The target is S-adenosylmethionine tRNA ribosyltransferase from Bacteroidota.

Target sequence: MPNIPQTILAKATQRGPDKSTCPSEIARELFPANWRKHMQEVRDAAVDLHKTGKVIITQKGQPVDVDNIKGPIRIKIN

Starting minibinder sequence: SNPIVQAINQELFKQMKQLGLPDYFTELDDFDAKLVKQMSQTPPGQQQQMKKKLRKKMRRFLKRIQRKAKRRAQQQ

Backbone model:
């Protein structure tokens, strides 16, 4: 079974604190036939991980206000 | 979504993973949107013929991403 939060965390951990992943990569990996329709689920899982201290969400290399996200995001560990 | 575009996009995602190009999936998303638009403007009787054109665009896109990645690596 796909586990969206675990996949996000595993990919971000694999990349290390100096690199990042993105919702598109996660959605395409877990849902290759329908990745677009799962994009919001992935973003929501990333926000939940951020709120529990497990990842950092950035835009253009800067941490963001997760309550008002607009546009493409990156997801990384500390 | 159109099965031809979906197959091209899935193949390209697989190839980009195999080539170690994870920083370029935003460009892949933009490329996919362009193919979706082009296929939506293609009459149904011409969509198989368009497949050849789209595969050529896919090969050119991948070459461009590989050149970008090579240039970035050489700047280190």
């Amino acid at each position: 079974m796909p586990n969206i939060p675990q996949t996000i965390l595993a990919k971000a951990t694999q990349r290390g604190p100096d690199k990042s992943t993105c919702p598109s990569e996660i959605a395409r990996e877990l849902f290759p036939a329908n990745w677009r329709k799962h994009m919001q689920e992935v973003r929501d899982a990333a926000v939940d991980l951020h709120k529990t201290g497990k990842v950092i969400i950035t835009q253009k290399g800067q941490p963001v206000d997760v309550d008002n996200i607009k546009g493409p995001i990156r997801i990384k560990i500390n | 979504s159109n099965p031809i575009v979906q197959a091209i996009n899935q193949e390209l995602f697989k190839q980009m993973k195999q080539l170690g190009l994870p920083d370029y999936f935003t460009e892949l998303d933009d490329f996919d949107a362009k193919l979706v638009k082009q296929m939506s403007q293609t009459p149904p009787g011409q969509q198989q013929q368009m497949k050849k054109k789209l595969r050529k665009k896919m090969r050119r896109f991948l070459k461009r991403i590989q050149r970008k990645a090579k240039r970035r690596a050489q700047q280190q």

Every structure and binding outcome here is computed, and none has been measured.

## Mutant 1: D29W

D29W greatly weakens predicted affinity for the target. In the starting design, which is the first template, binder Asp29 sits on helix 2, where it hydrogen-bonds to target Ser24, forms a salt bridge with target Arg28 and rests against target Trp35. The mutant has no reliable docked position. Tryptophan is bulky and uncharged, so it probably cannot stand in for a small carboxylate with two polar partners.

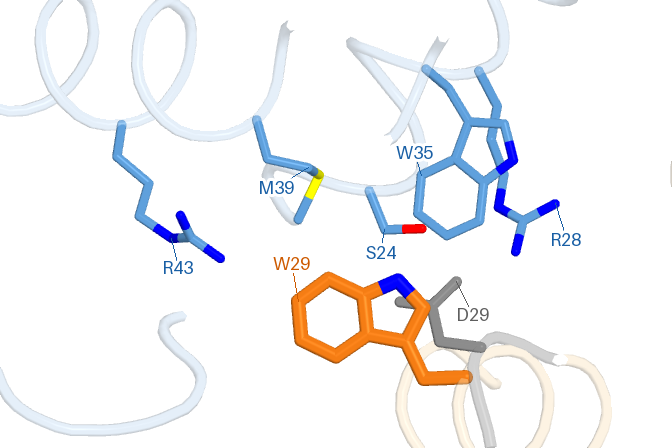
D29W is overlaid on the template's pose near target Ser24, Arg28 and Trp35, with the old side chain gray, the new one orange and target residues blue. Throughout, dashed lines are the polar contacts of just the one model drawn; the description keeps to bonds found in a majority of the models.

## Mutant 2: F25W

When F25W is applied, binding is expected to weaken. Binder Phe25, on helix 2, lies against target Glu25, and with tryptophan there the binder's placement becomes uncertain. The swap preserves aromatic character, which suggests that the larger ring system fits this spot less well. The template keeps Phe25.

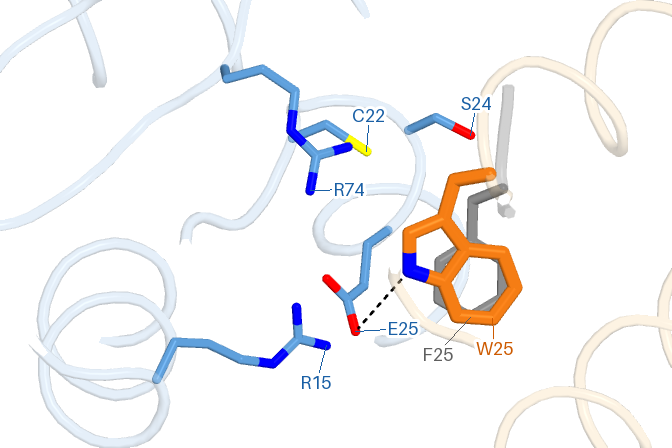
F25W is shown with target Arg15, Cys22, Ser24, Glu25 and Arg74.

## Mutant 3: F13K

F13K is expected to weaken the complex severely. Binder Phe13, on helix 1, presses against target Arg28 and Glu29. Although lysine could in principle pair with the glutamate, no convincing complex emerges. Charged side chains have hydrocarbon stems that a flat ring can cover, and lysine probably gives up that packing while bringing a positive charge near the arginine.

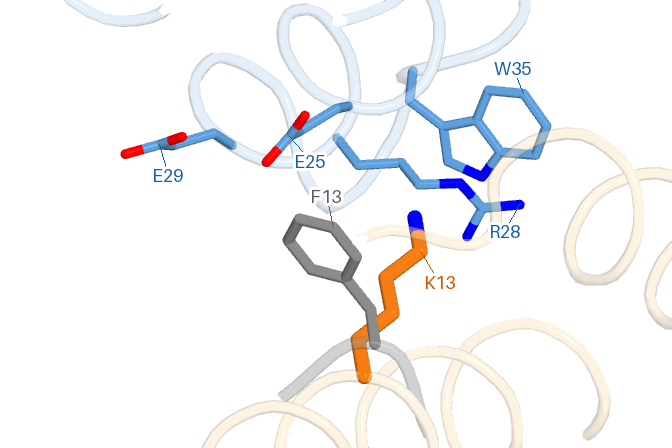
F13K is overlaid on the template's pose beside target Glu25, Arg28 and Glu29.

## Mutant 4: N9Y

The N9Y mutant's predicted affinity sinks far below the template's. Binder Asn9, on helix 1, hydrogen-bonds to target Arg28, whereas the tyrosine mutant cannot be placed with confidence. A plausible reading is that there is too little room here for a large ring.

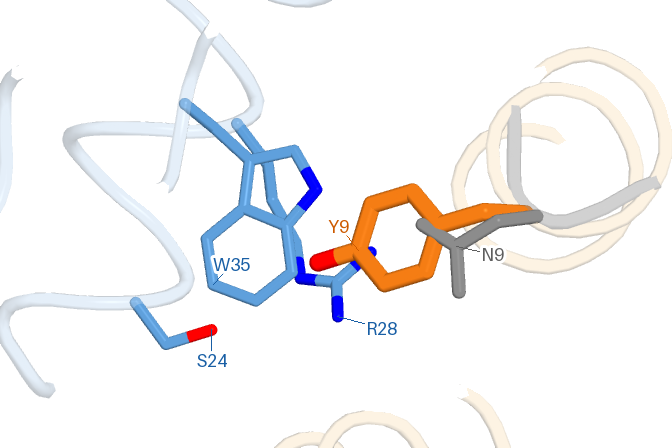
N9Y is superposed on the template's pose with target Ser24, Arg28 and Trp35.

## Mutant 5: D32R

For binding to the target, D32R is predicted to be highly detrimental. Binder Asp32, on helix 2, forms a salt bridge with target Arg36. Reversing the charge leaves no dependable binding mode, most likely because an attractive pair becomes two arginines that repel each other.

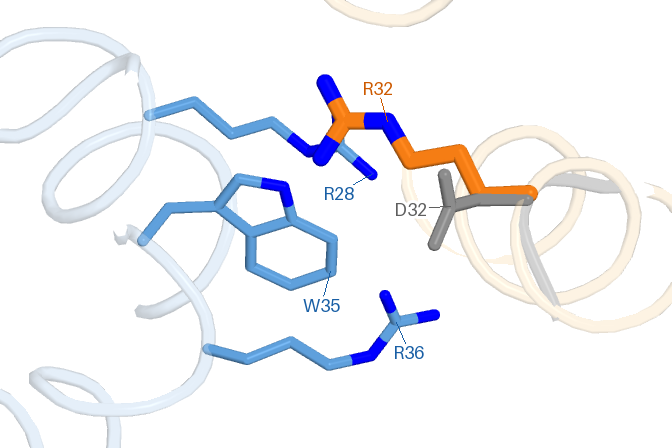
D32R is overlaid on the template's pose near target Arg28, Trp35 and Arg36.

## Mutant 6: F13Q

The prediction places F13Q below the template. The packing of binder Phe13 against target Arg28 and Glu29 gives way to an uncertain pose. Glutamine avoids lysine's positive charge, which may explain the smaller penalty, but it too lacks a broad nonpolar face.

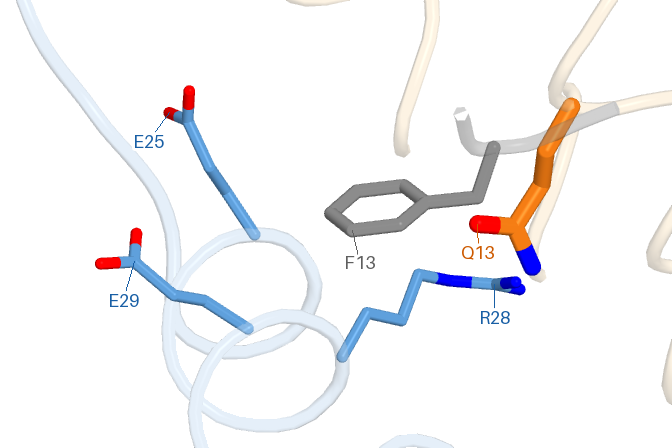
F13Q is shown with target Glu25, Arg28 and Glu29.

## Mutant 7: F13H/A33E

F13H/A33E sharply lowers modelled affinity. Histidine puts a smaller, more polar ring where binder Phe13 meets target Arg28 and Glu29. Glutamate replaces binder Ala33, a helix 2 residue that only grazes target Arg36. The double mutant finds no clear pose, despite the chance of a new charge pair. The other swaps at position 13 make histidine a suspect, but the two effects cannot be separated, and the starting design remains the template.

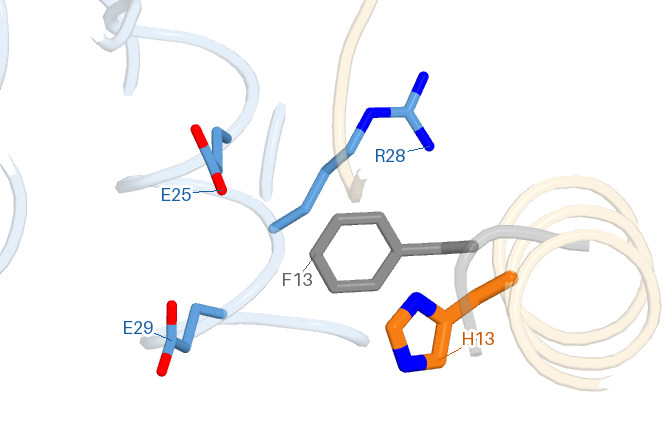
F13H is superposed on the template's pose beside target Glu25, Arg28 and Glu29.

## Mutant 8: T26L

When T26L is applied, predicted binding strengthens greatly. Binder Thr26, on helix 2, has no consistent contact with the target, but leucine reaches target Cys22, Pro72 and Arg74. The cysteine, the proline ring and the arginine stem offer a largely nonpolar patch, and covering it probably accounts for much of the gain. Leucine also tends to suit a helix better than threonine does.

Contacts change elsewhere too. Binder Asn2 gains a backbone-to-backbone hydrogen bond with target Ala33, while binder Val5 and Gln6 settle against target Ala33 and Pro32, respectively. Binder Gln10 loses its hydrogen bond to the target Pro32 backbone, and binder Leu28 leaves target Arg28. This mutant becomes the template.

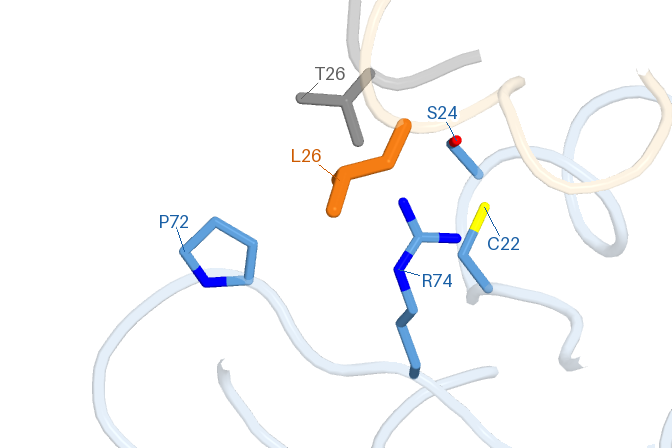
T26L is shown with target Cys22, Ser24, Pro72 and Arg74.

## Mutant 9: D23A/L26I

D23A/L26I is expected to leave the complex much weaker. In the new template, binder loop residue Asp23 forms a salt bridge with target Arg15, leans on target Lys19 and has a backbone hydrogen bond with target Arg74. Alanine removes its charge, while isoleucine changes the branching where binder Leu26 meets target Cys22, Pro72 and Arg74. No reliable pose results, and either swap or both could be responsible.

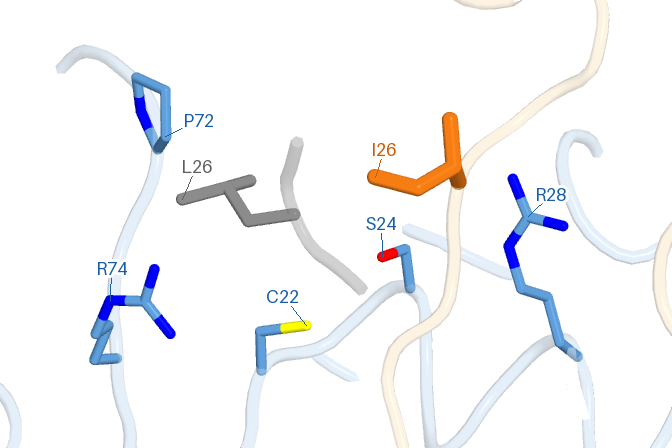
L26I is overlaid on the template's pose near target Cys22, Pro72 and Arg74.

## Mutant 10: D23H

The D23H mutant's computed affinity falls far below the template's. Binder Leu26 is intact this time, so replacing Asp23 with histidine is enough to make the docking uncertain. Its neighbours on the target, Arg15, Lys19 and Arg74, are all basic, and a mostly neutral ring presumably complements them less well than a carboxylate does.

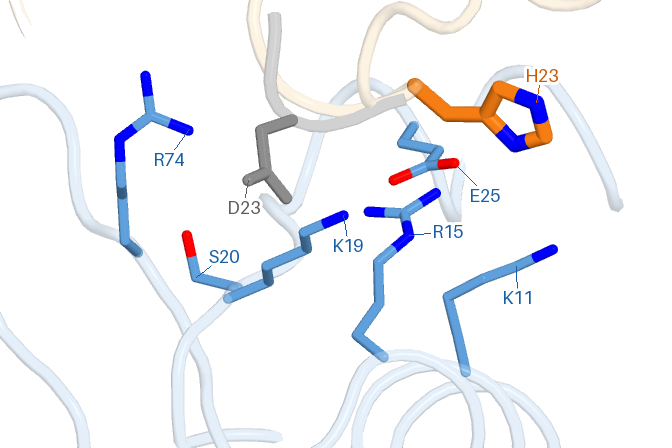
D23H is superposed on the template's pose with target Arg15, Lys19 and Arg74.

## Mutant 11: V5A

For predicted binding, V5A is strongly detrimental. Binder Val5, on helix 1, rests on target Ala33, a contact that appears with T26L. Trimming it to alanine leaves no well-defined complex. The valine may help seat this end of the helix, although so small a contact does not fully explain so large a loss.

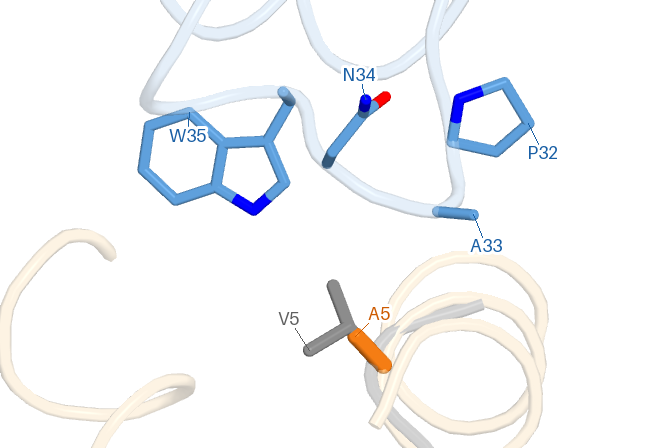
V5A is overlaid on the template's pose beside target Pro32, Ala33, Asn34 and Trp35.

## Mutant 12: F13L

Modelling places F13L far below the template. Where binder Phe13 covers target Arg28 and Glu29, leucine merely brushes the arginine. Binder Asn9 also loses its hydrogen bond to the target Arg28 backbone, and target Arg15 loses both a backbone hydrogen bond with binder Pro22 and the salt bridge with binder Asp23. Hydrophobicity alone seems insufficient at position 13, where the shape of the phenyl ring may keep other contacts aligned.

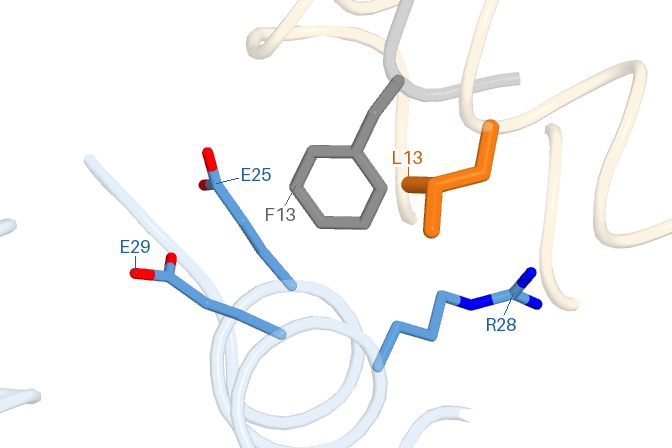
F13L is shown with target Glu25, Arg28 and Glu29.

## Mutant 13: N9T

N9T improves predicted affinity for the target. Binder Asn9 lies against target Arg28 and hydrogen-bonds to both its backbone and its side chain, whereas threonine hardly reaches it. The binder shifts, so that its Gln6 hydrogen-bonds to the backbones of target Pro32 and Ala33, and its Gln10 to target Arg28. The contacts that binder Asn2, Val5 and Gln6 acquire with T26L disappear.

Since position 9 itself loses contact, the benefit probably comes from the reseating of helix 1, which a compact side chain may permit. The template now carries N9T/T26L.

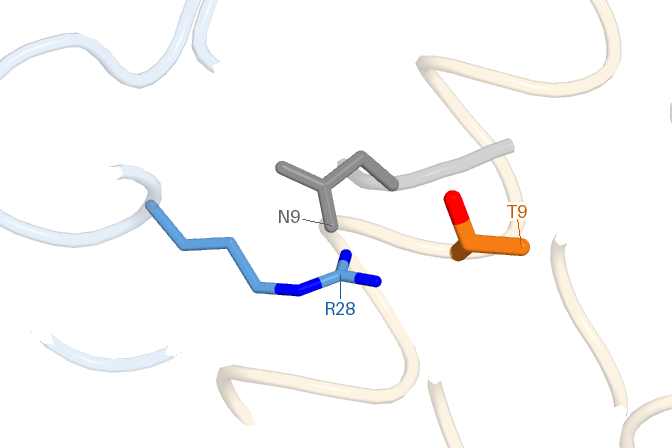
N9T is shown beside target Arg28, with the previous binder overlaid on the new pose.

## Mutant 14: K17Y

When K17Y is applied, binding is expected to stay about the same. Binder Lys17, on helix 1, forms a salt bridge with target Glu29. Tyrosine instead hydrogen-bonds to target Lys11, and binder Phe13 loses its contact with target Glu29. The gain and losses appear to cancel, and the swap is not carried forward.

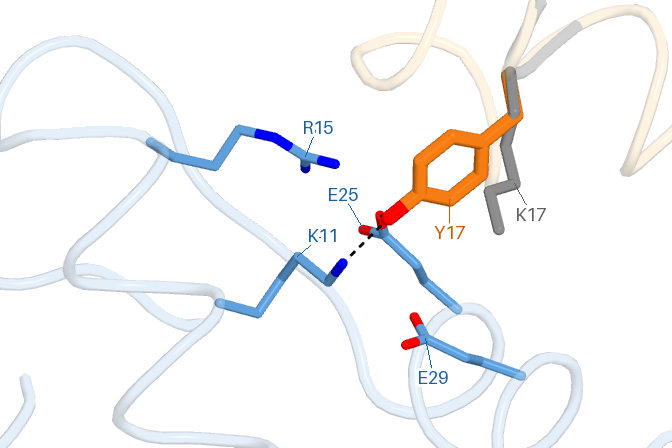
K17Y is shown with target Lys11, Arg15, Glu25 and Glu29.

## Mutant 15: T9D/K51R

T9D/K51R is expected to strengthen the complex. Where binder Thr9 scarcely meets target Arg28, aspartate forms a salt bridge with it, and also hydrogen-bonds to and packs against target Trp35. In exchange, binder Gln10 lets go of target Arg28, and binder Lys17 loses its salt bridge with target Glu29.

Binder position 51, on helix 3, makes no lasting target contact as either lysine or arginine. The contacts therefore point to Asp9, a short acid beside a positive charge, although neither swap is tested alone. Both enter the template.

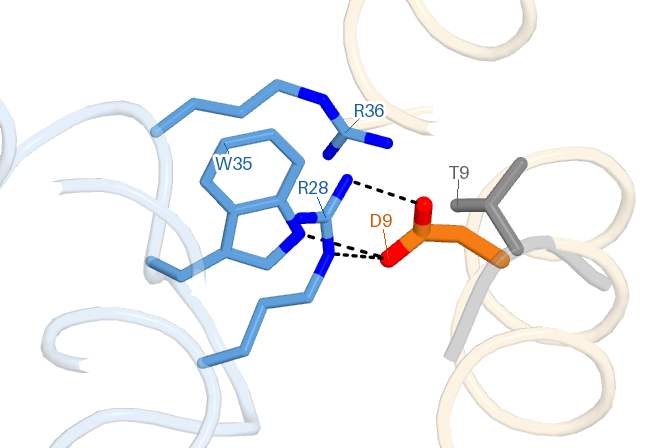
T9D is shown with target Arg28, Trp35 and Arg36.

## Mutant 16: D29I

The D29I mutant's modelled affinity drops far below the template's. Binder Asp29 still hydrogen-bonds to target Ser24 and pairs with target Arg28. An isoleucine side chain can do neither, and the mutant has no trustworthy pose. Because both isoleucine and the much larger tryptophan fare badly, loss of the carboxylate is the likelier common cause. Binder Asp9 apparently cannot compensate, though it pairs with the same arginine.

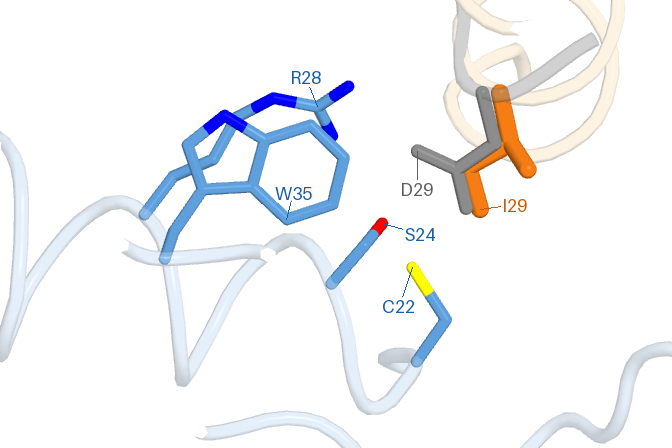
D29I is overlaid on the template's pose near target Ser24, Arg28 and Trp35.

## Mutant 17: F25H

For binding to the target, F25H is predicted to be very harmful. Histidine keeps the contact of binder Phe25 with target Glu25 and adds one with target Cys22, while binder Gln6 gains packing against target Ala33. However, packing is lost between binder Leu26 and target Cys22, binder Phe13 and target Glu29, and binder Asp9 and target Trp35. The smaller, more polar ring seems to unsettle the wider interface even as it gains a neighbour, so Phe25 stays.

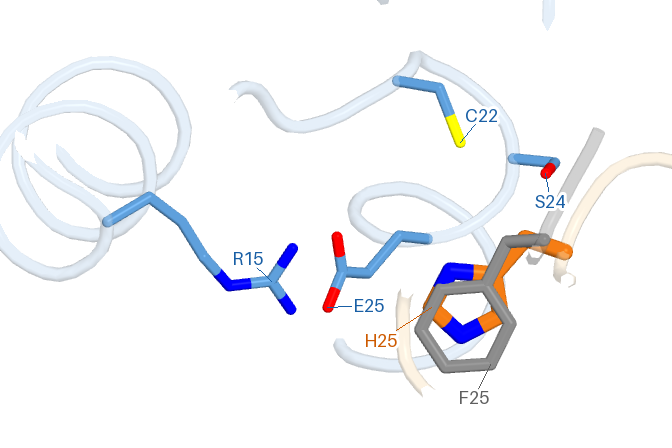
F25H is shown with target Arg15, Cys22, Ser24 and Glu25.

## The resulting design

The best design is mutant 15, which carries N9D/T26L/K51R relative to the start. It is predicted to bind far better than the starting design, and its interface is modelled with confidence.

Final sequence: SNPIVQAIDQELFKQMKQLGLPDYFLELDDFDAKLVKQMSQTPPGQQQQMRKKLRKKMRRFLKRIQRKAKRRAQQQ

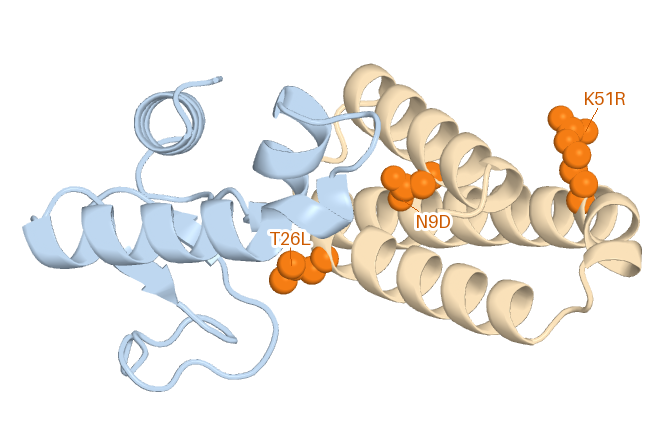
The whole final complex is shown with the target pale blue, the binder pale orange and the side chains that differ from the start as orange spheres.

The predictions favor a binder that meets this arginine-rich surface with short acidic side chains. Binder Asp9 and Asp29 share target Arg28 and hydrogen-bond to target Trp35 and Ser24, respectively, while binder Asp32 pairs with target Arg36. Aspartate is also favored at binder position 23, although in the final complex it keeps only a backbone hydrogen bond with target Arg74.

Among these charges, the predictions favor nonpolar side chains of particular shapes. Binder Phe13 lies across target Glu25, Arg28 and Glu29, and binder Phe25 against target Glu25. Binder Leu26, the source of the largest predicted gain, covers target Cys22, Pro72 and Arg74. Binder Pro22 and Leu28 add packing against target Arg15 and Arg28, and binder Gln6 and Gln10 hydrogen-bond to the target backbone at Ala33 and Pro32.

The binder changes to avoid, by these predictions, are removing or reversing the charge at 23, 29 or 32, placing a large ring at 9, shortening Val5 while it touches the target, and replacing Phe13 or Phe25, even with another hydrophobic or aromatic residue.